# A nanobody at the helices and loops of a winged helix regulator

A protein surface that mixes carboxylates, hydrocarbon side chains and exposed backbone poses a chemical problem: each group gives up water when a partner covers it, and each needs different compensation. The target here, a bacterial winged helix-turn-helix transcriptional regulator, presented such a surface to a 115-residue nanobody. All structures and binding effects were computed rather than measured.

Target sequence: MEDVRRLKAGIFQALAHPTRLAILELLGEGELPVGAILERLGIEQANASQHLSTLRARRVVSNRKEANQVFYSVRDPLLLEVLDIMRRYAKAHLEEDVALLQELKAEVGSRSSARRRALGGRRRRVIRTPARRAPAARGKT

Starting nanobody: QLQLVESGGGLVQAGGSMRLSCAASRNIYNFLMGWHRQAPGKQRELVAKIISALTNYADSVKGRFTISRDNTKNTVYLQMNSLKVEDTAVYYCAAENLARGVIYWGQGTQVTVSS

Predicted structure:
Amino acid sequence: MEDVRRLKAGIFQALAHPTRLAILELLGEGELPVGAILERLGIEQANASQHLSTLRARRVVSNRKEANQVFYSVRDPLLLEVLDIMRRYAKAHLEEDVALLQELKAEVGSRSSARRRALGGRRRRVIRTPARRAPAARGKT
Amino acid sequence: QLQLVESGGGLVQAGGSMRLSCAASRNIYNFLMGWHRQAPGKQRELVAKIISALTNYADSVKGRFTISRDNTKNTVYLQMNSLKVEDTAVYYCAAENLARGVIYWGQGTQVTVSS
């Protein structure tokens, strides 16, 4: 129990950097050589090497050598599901905040809309459900 | 870009079996692979999904359908047993890039279960 908590915490700590998340996004469809990671992120080799080492130390990614290249891949794609859940969580809360701002703008709008009485009659707006995937039939796992 | 091509659909009698295949144009190891279906006049629904060693099924197909994949062939399968008339639908293969939330869809294959 406690050992599992420490393991989970270490994995989350490895994920807690924008560059490392970007690396994992690039690896989302398969392995890439280090050179492609550098090029796509526009980062220096030393910086990429440090982040890749951090991810590898927690077994989030694995590498292999082939000829003169080192390839990195996500060790287990189940981790990508965790990233997807976090993305959906963040999006839902952002959409909630946008909906609230739109409601506040409507209340301040040029129409005093029957003034005070109308203010008493204005209805509290319900945050709309996060965008559904079209044409997907299922939500994210 | 990832392309998916379903095959194996057709007409089958109730109680029968059928296996669908989905050939991908690239390696699918990192994708959440799934089968969805859409009956006439109904919303598209998830049937089965697989990622890593984990599978998940809609309640309506549990025990009758099995999703599997062969990463060396870039292919996902749906084995459908004990078919019922209500399984009649267009079946779609889906591959989801979970890092970015992008979903690739096949064009679908018709499955018709006759009584």

Numbering runs sequentially along each chain, without an antibody numbering scheme. In the starting model, the nanobody's first binding loop, CDR1, reached the target's Glu29 and the backbone of Leu27 and Arg75. CDR2 met target residues Asp76 to Leu78, while CDR3 spanned helical positions including Glu25, Glu29, Leu80 and Asp84. Each variant was made from, and compared with, the best design so far, called the parent sequence.

## The loops around the target's Glu29 and Asp84

For Asn97→Thr + Gly101→Tyr, the predicted call was far worse. In the parent's CDR3, Asn97 hydrogen-bonded to the target's Glu29, and Gly101 grazed its Arg87. The variant could not be placed reliably on the target, so the contacts did not reveal which edit was responsible.

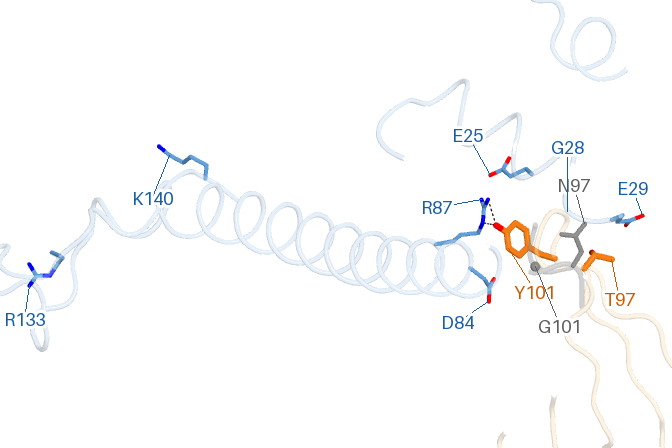
Asn97→Thr + Gly101→Tyr near target Glu29, Asp84 and Arg87, with old side chains gray, new ones orange and target residues blue. In every panel, a dashed line is a polar contact in that particular model; the text goes by what most predictions agree on, which may be fewer bonds.

Variant Phe31→Asn + Ile103→Glu was predicted to be strongly affinity-lowering. Phe31 in CDR1 had rested against target Glu29, whereas Ile103 in CDR3 had no lasting contact. No dependable complex emerged. Losing an aromatic ring or adding an acid near an acidic surface might each have contributed.

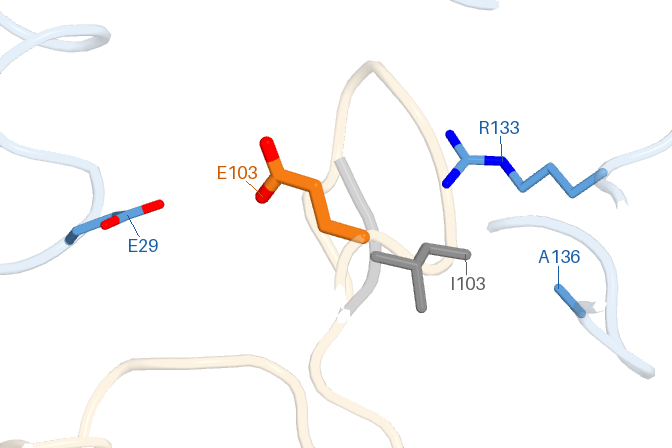
Ile103→Glu, overlaid on the parent's pose, with target Glu29, Arg133 and Ala136.

The Tyr104→Met edit spared predicted affinity for the target. It removed a CDR3 hydrogen bond to target Glu29, and the nanobody shifted: its Asn97 lost packing against Glu29, while its Ile51 reached target Glu81. The tyrosine's bond thus appeared dispensable, but without a gain the parent sequence was retained.

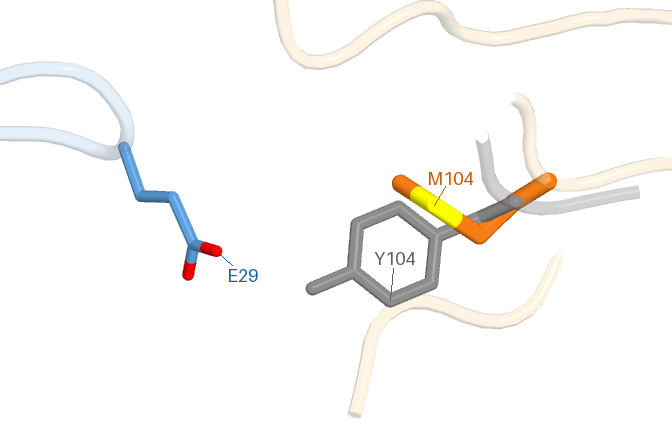
Tyr104→Met beside target Glu29.

For Glu96→Gln, the computed call was no real difference. Glu96 in CDR3 had sat near the like-charged target Asp84 and touched Lys140. Glutamine only brushed Asp84, the binder moved, and its Asn97 again lost packing against Glu29. Any relief of repulsion may have been offset, and the edit was not kept.

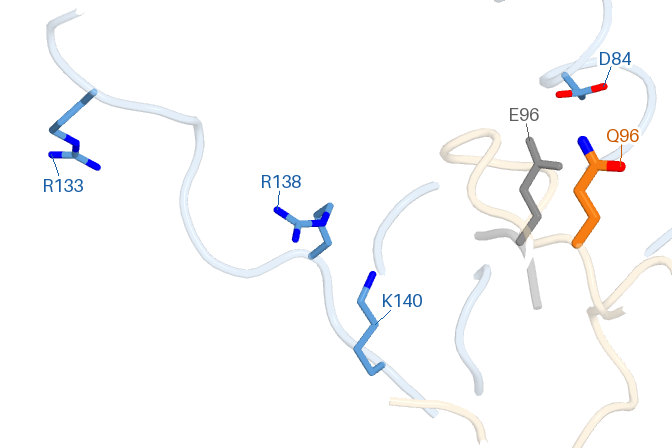
Glu96→Gln with target Asp84 and Lys140.

## Around the target's Asp76 and the adjoining helix

Variant Lys49→Tyr + Gly101→Tyr was modelled as sharply affinity-lowering. Lys49 in CDR2 had touched the target's terminal Thr141, and Gly101 lay at the edge of target Arg87. No credible binding geometry was found. Tyr101 had now appeared in two poor variants, which made it suspect, although it was never tested alone.

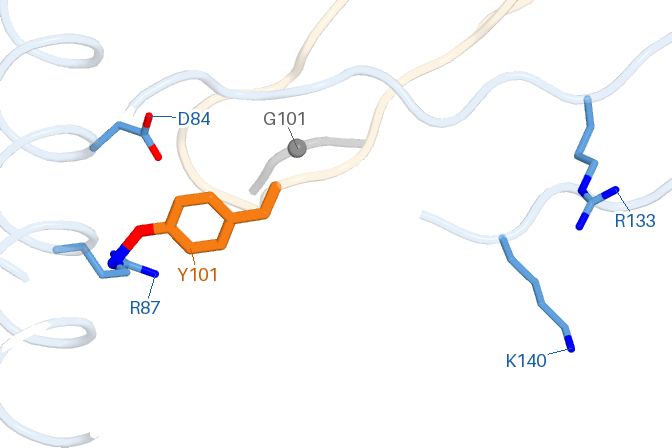
Gly101→Tyr with target Asp84 and Arg87.

The Ser52→Ile edit severely compromised predicted affinity. The serine in CDR2 had hydrogen-bonded to Asp76, in a target loop, and the variant had no well-defined placement. Isoleucine lacks a hydroxyl, and its branched hydrocarbon probably made a poor neighbour for the carboxylate.

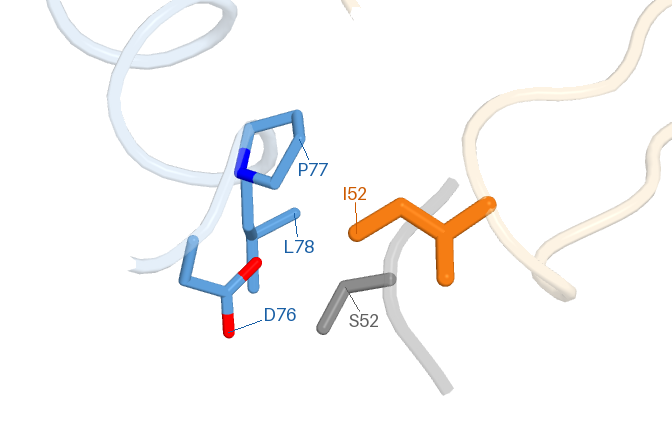
Ser52→Ile beside target Asp76, Pro77 and Leu78.

For Leu32→Lys, the predicted call was better. Leucine at this CDR1 position had made no persistent contact, whereas lysine formed a salt bridge with target Glu81. The binder's Arg100 also gained a salt bridge with target Glu29, as the Asn97 packing and Tyr104 hydrogen bond there were lost. Charge pairing plausibly outweighed those losses, and Lys32 entered the parent sequence.

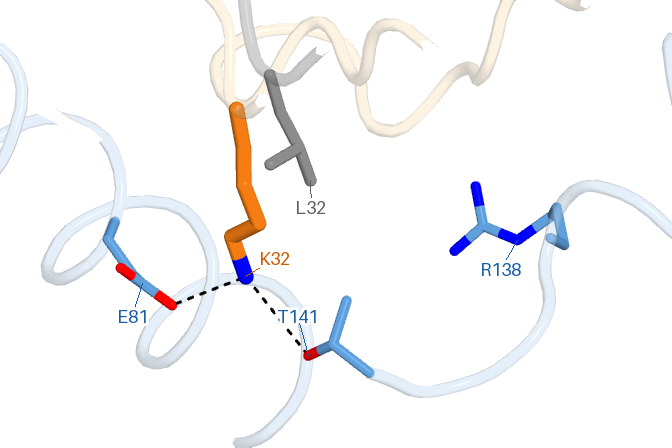
Leu32→Lys with target Glu81, Arg138 and Thr141.

Variant Ile51→Lys + Ser52→His was computed to be strongly affinity-lowering. Ile51 had lain against target Pro77 and Leu78, next to the bond from Ser52 to Asp76. The variant gave no trustworthy pose. A charge on the nonpolar patch, a bulky ring in place of serine, or both could have been responsible.

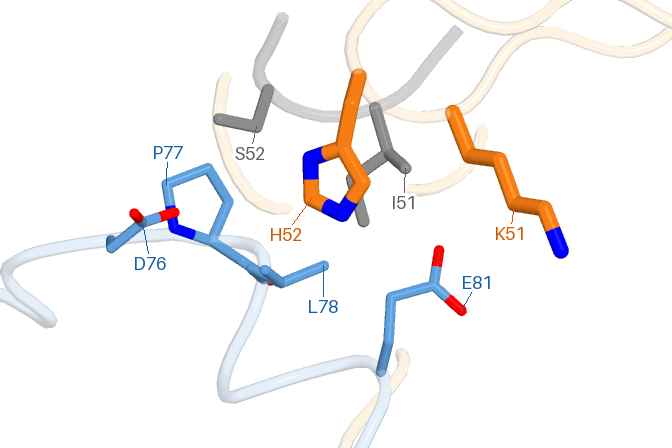
Ile51→Lys + Ser52→His with target Asp76, Pro77, Leu78 and Glu81.

The Ile51→Glu edit also greatly compromised expected affinity, leaving the binding mode unresolved. A carboxylate would be costly to bury against target Pro77 and Leu78, where isoleucine had fitted, and nearby Glu81 may have repelled it.

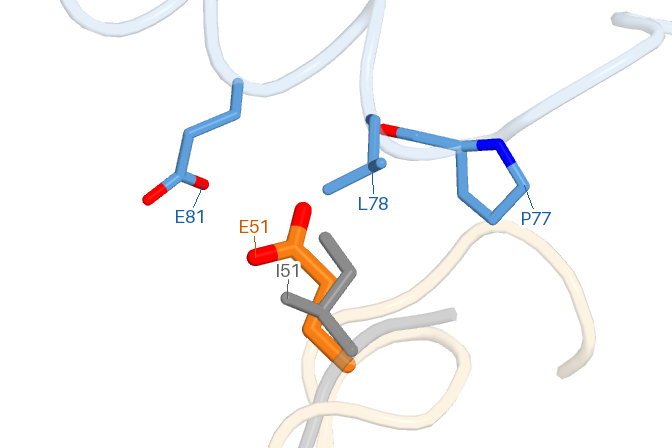
Ile51→Glu facing target Pro77, Leu78 and Glu81.

## CDR3 and CDR2 across the helical face

For Leu98→Phe, the modelled call was far worse. Leucine in CDR3 had nestled against target Leu80, Glu81 and Asp84, and phenylalanine kept Leu80 and Asp84 but lost Glu81. Since both side chains are hydrophobic, shape was the likely cause, though the modest contact change hardly explained so large a drop.

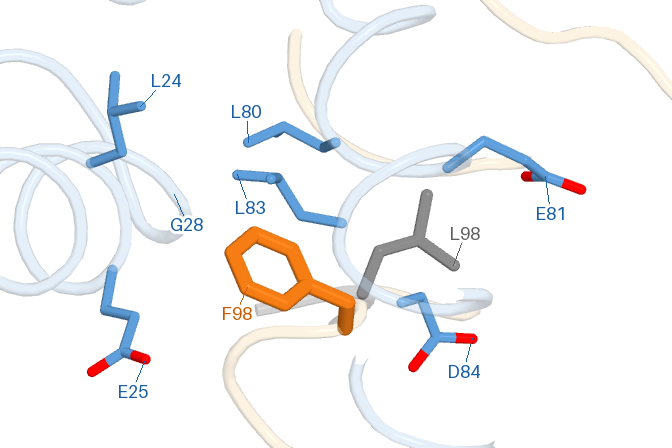
Leu98→Phe among target Glu25, Leu80, Glu81 and Asp84.

Variant Glu96→Tyr + Asn97→Leu was predicted to be affinity-enhancing. Tyr96 made no stable target contact, but the negative charge near target Asp84 was gone. Leu97 replaced a hydrogen bond to target Glu29 with packing against that residue, whose methylene groups offer some nonpolar surface. The binder's Ile51 also gained contact with target Glu81. Neither edit could be credited separately, particularly as neutralizing position 96 had earlier made little difference. Both were carried forward.

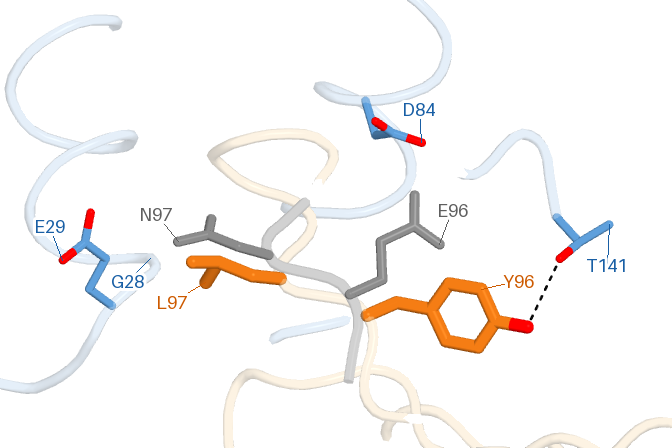
Glu96→Tyr + Asn97→Leu with target Gly28, Glu29 and Asp84.

The Ile51→Tyr edit badly compromised computed affinity. Isoleucine had been touching target Pro77, Leu78 and Glu81, and with tyrosine no convincing complex was obtained. The large, rigid ring may have exceeded the space available.

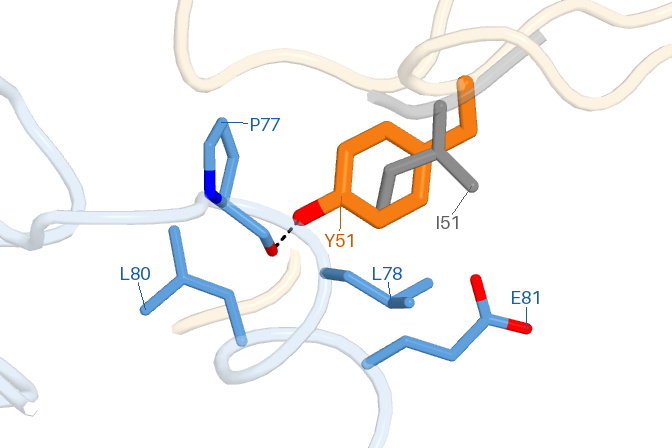
Ile51→Tyr near target Pro77, Leu78, Leu80 and Glu81.

For Leu97→Arg, the predicted call was far worse. Arginine formed a salt bridge with target Glu29 in place of leucine's packing, but the binder's Ala99 lost contact with target Glu25. The ion pair perhaps failed to repay the cost of dehydrating a long, charged side chain and accommodating it in CDR3.

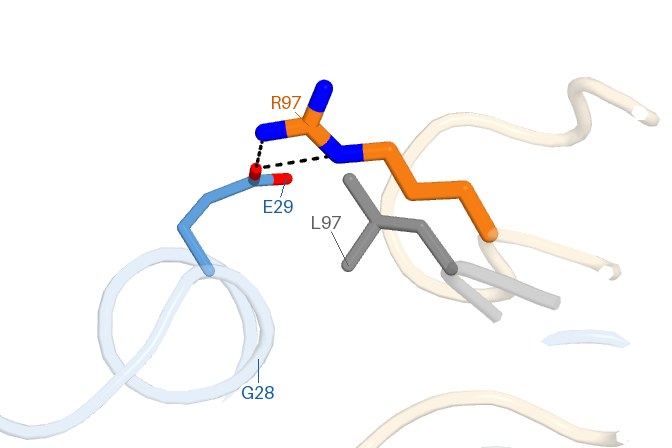
Leu97→Arg beside target Gly28 and Glu29.

## The target's strand and loop beside Pro77

Variant Ser52→Gly was modelled as affinity-lowering. The hydrogen bond to target Asp76 gave way to glancing contact with Asp76 and Pro77, and a new backbone hydrogen bond from the binder's Ala99 to target Arg87 did not compensate. Because glycine adds no bulk, the result suggested that serine's hydroxyl itself mattered, although extra loop flexibility could also have contributed.

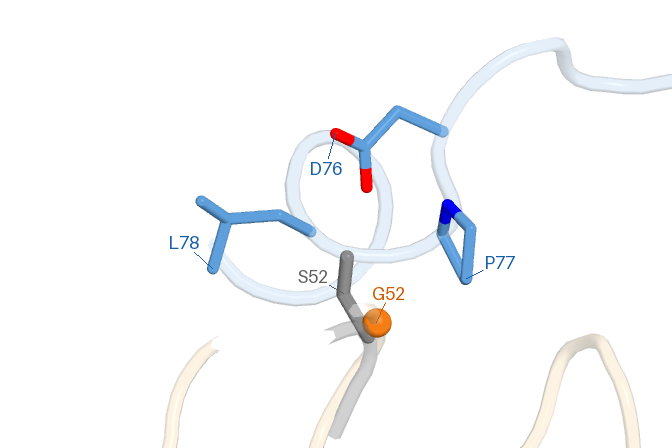
Ser52→Gly with target Asp76, Pro77 and Leu78.

The Tyr29→Arg edit boosted predicted affinity for the target. Tyrosine in CDR1 had hydrogen-bonded to the backbone of target Arg75 and leaned on Pro77. Arginine preserved these interactions and also bonded to the backbone of Val74, although the binder's Ile51 lost contact with target Glu81. A guanidinium group can donate to neighbouring carbonyls, which probably suited this stretch. Arg29 joined the parent sequence.

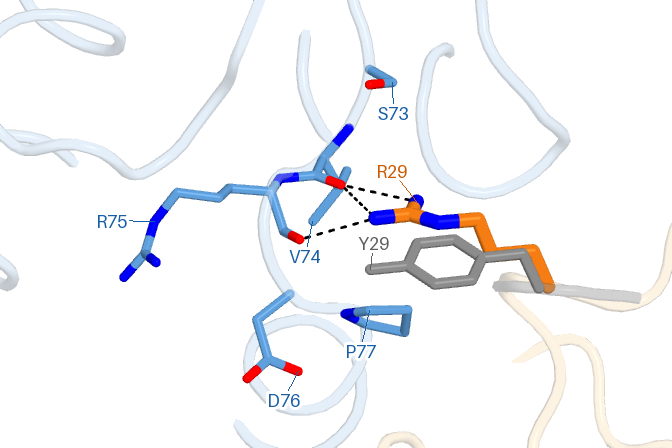
Tyr29→Arg along target Ser73, Val74, Arg75, Asp76 and Pro77.

For Ile51→Asn, the computed call was worse. Asparagine exchanged packing against target Pro77 and Leu78 for a hydrogen bond to Glu81. The binder's Leu54 also left Leu78, while its Arg26 gained a salt bridge with target Glu29. These polar gains apparently could not replace the nonpolar cover.

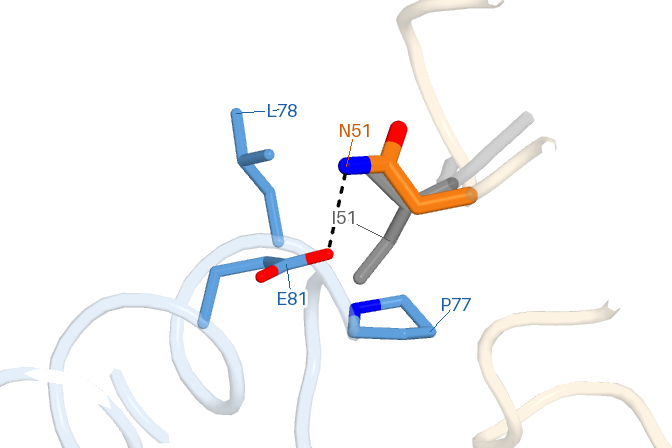
Ile51→Asn with target Pro77, Leu78 and Glu81.

Variant Asn30→Phe + Leu54→Phe was predicted to be affinity-lowering. Asn30 in CDR1 had bonded to the backbone of target Leu27 and touched Leu80, whereas Phe30 lay against Gly30, Ser73 and Val74 of the target. Phe54 in CDR2 kept leucine's contact with target Leu78. The binder's Arg26 gained a salt bridge with Glu29, but its Arg29 lost the Val74 bond and Pro77 contact. This hinted at a disturbance of CDR1, although the edits were not separated.

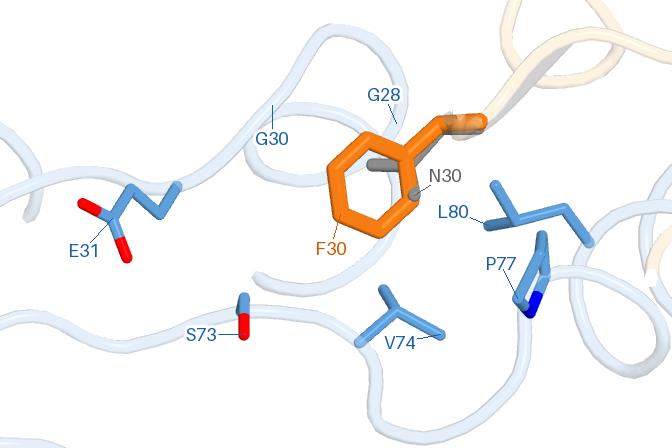
Asn30→Phe near target Gly30, Ser73, Val74 and Leu80.

## The assembled interface

The best design overall carried Tyr29→Arg + Leu32→Lys + Glu96→Tyr + Asn97→Leu. It was predicted to be far better than the starting nanobody, with moderate confidence in its modelled interface.

Final nanobody: QLQLVESGGGLVQAGGSMRLSCAASRNIRNFKMGWHRQAPGKQRELVAKIISALTNYADSVKGRFTISRDNTKNTVYLQMNSLKVEDTAVYYCAAYLLARGVIYWGQGTQVTVSS

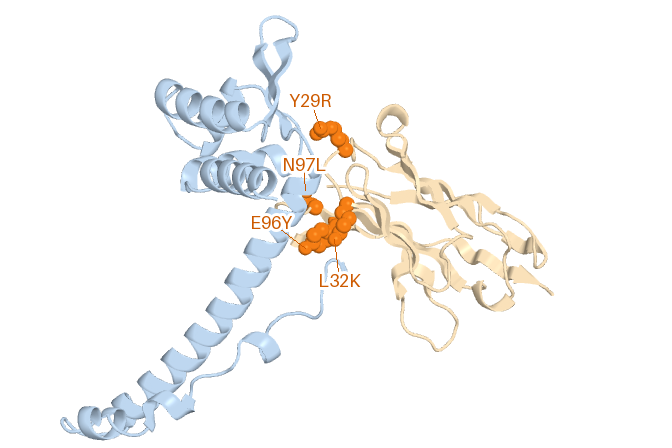
The final complex, with the target pale blue, the binder pale orange and side chains that differ from the start as orange spheres.

The predictions favored hydrogen-bond donors toward the target's backbone, supplied by the binder's Arg29 and Asn30, and a small hydroxyl side chain, Ser52, toward target Asp76. They favored positive charge at particular sites, with Lys32 pairing with target Glu81 and the unedited Arg100 with target Glu29. Aliphatic side chains carried much of the packing: Ile51 and Leu54 on the target's Pro77–Leu78 patch, and Leu98 against its Leu80, Glu81 and Asp84. Leu97 against target Glu29 was favored in combination with an uncharged Tyr96.

The predictions disfavored charged, polar or aromatic replacements for Ile51, an aromatic ring at binder position 98, and either enlarging or removing the side chain of Ser52. Tyr101 and Phe30 remained suspect from paired edits only. Although the site was acidic, arginine at binder position 97 fared poorly, suggesting that a new salt bridge was unlikely to help where it displaced well-fitted packing.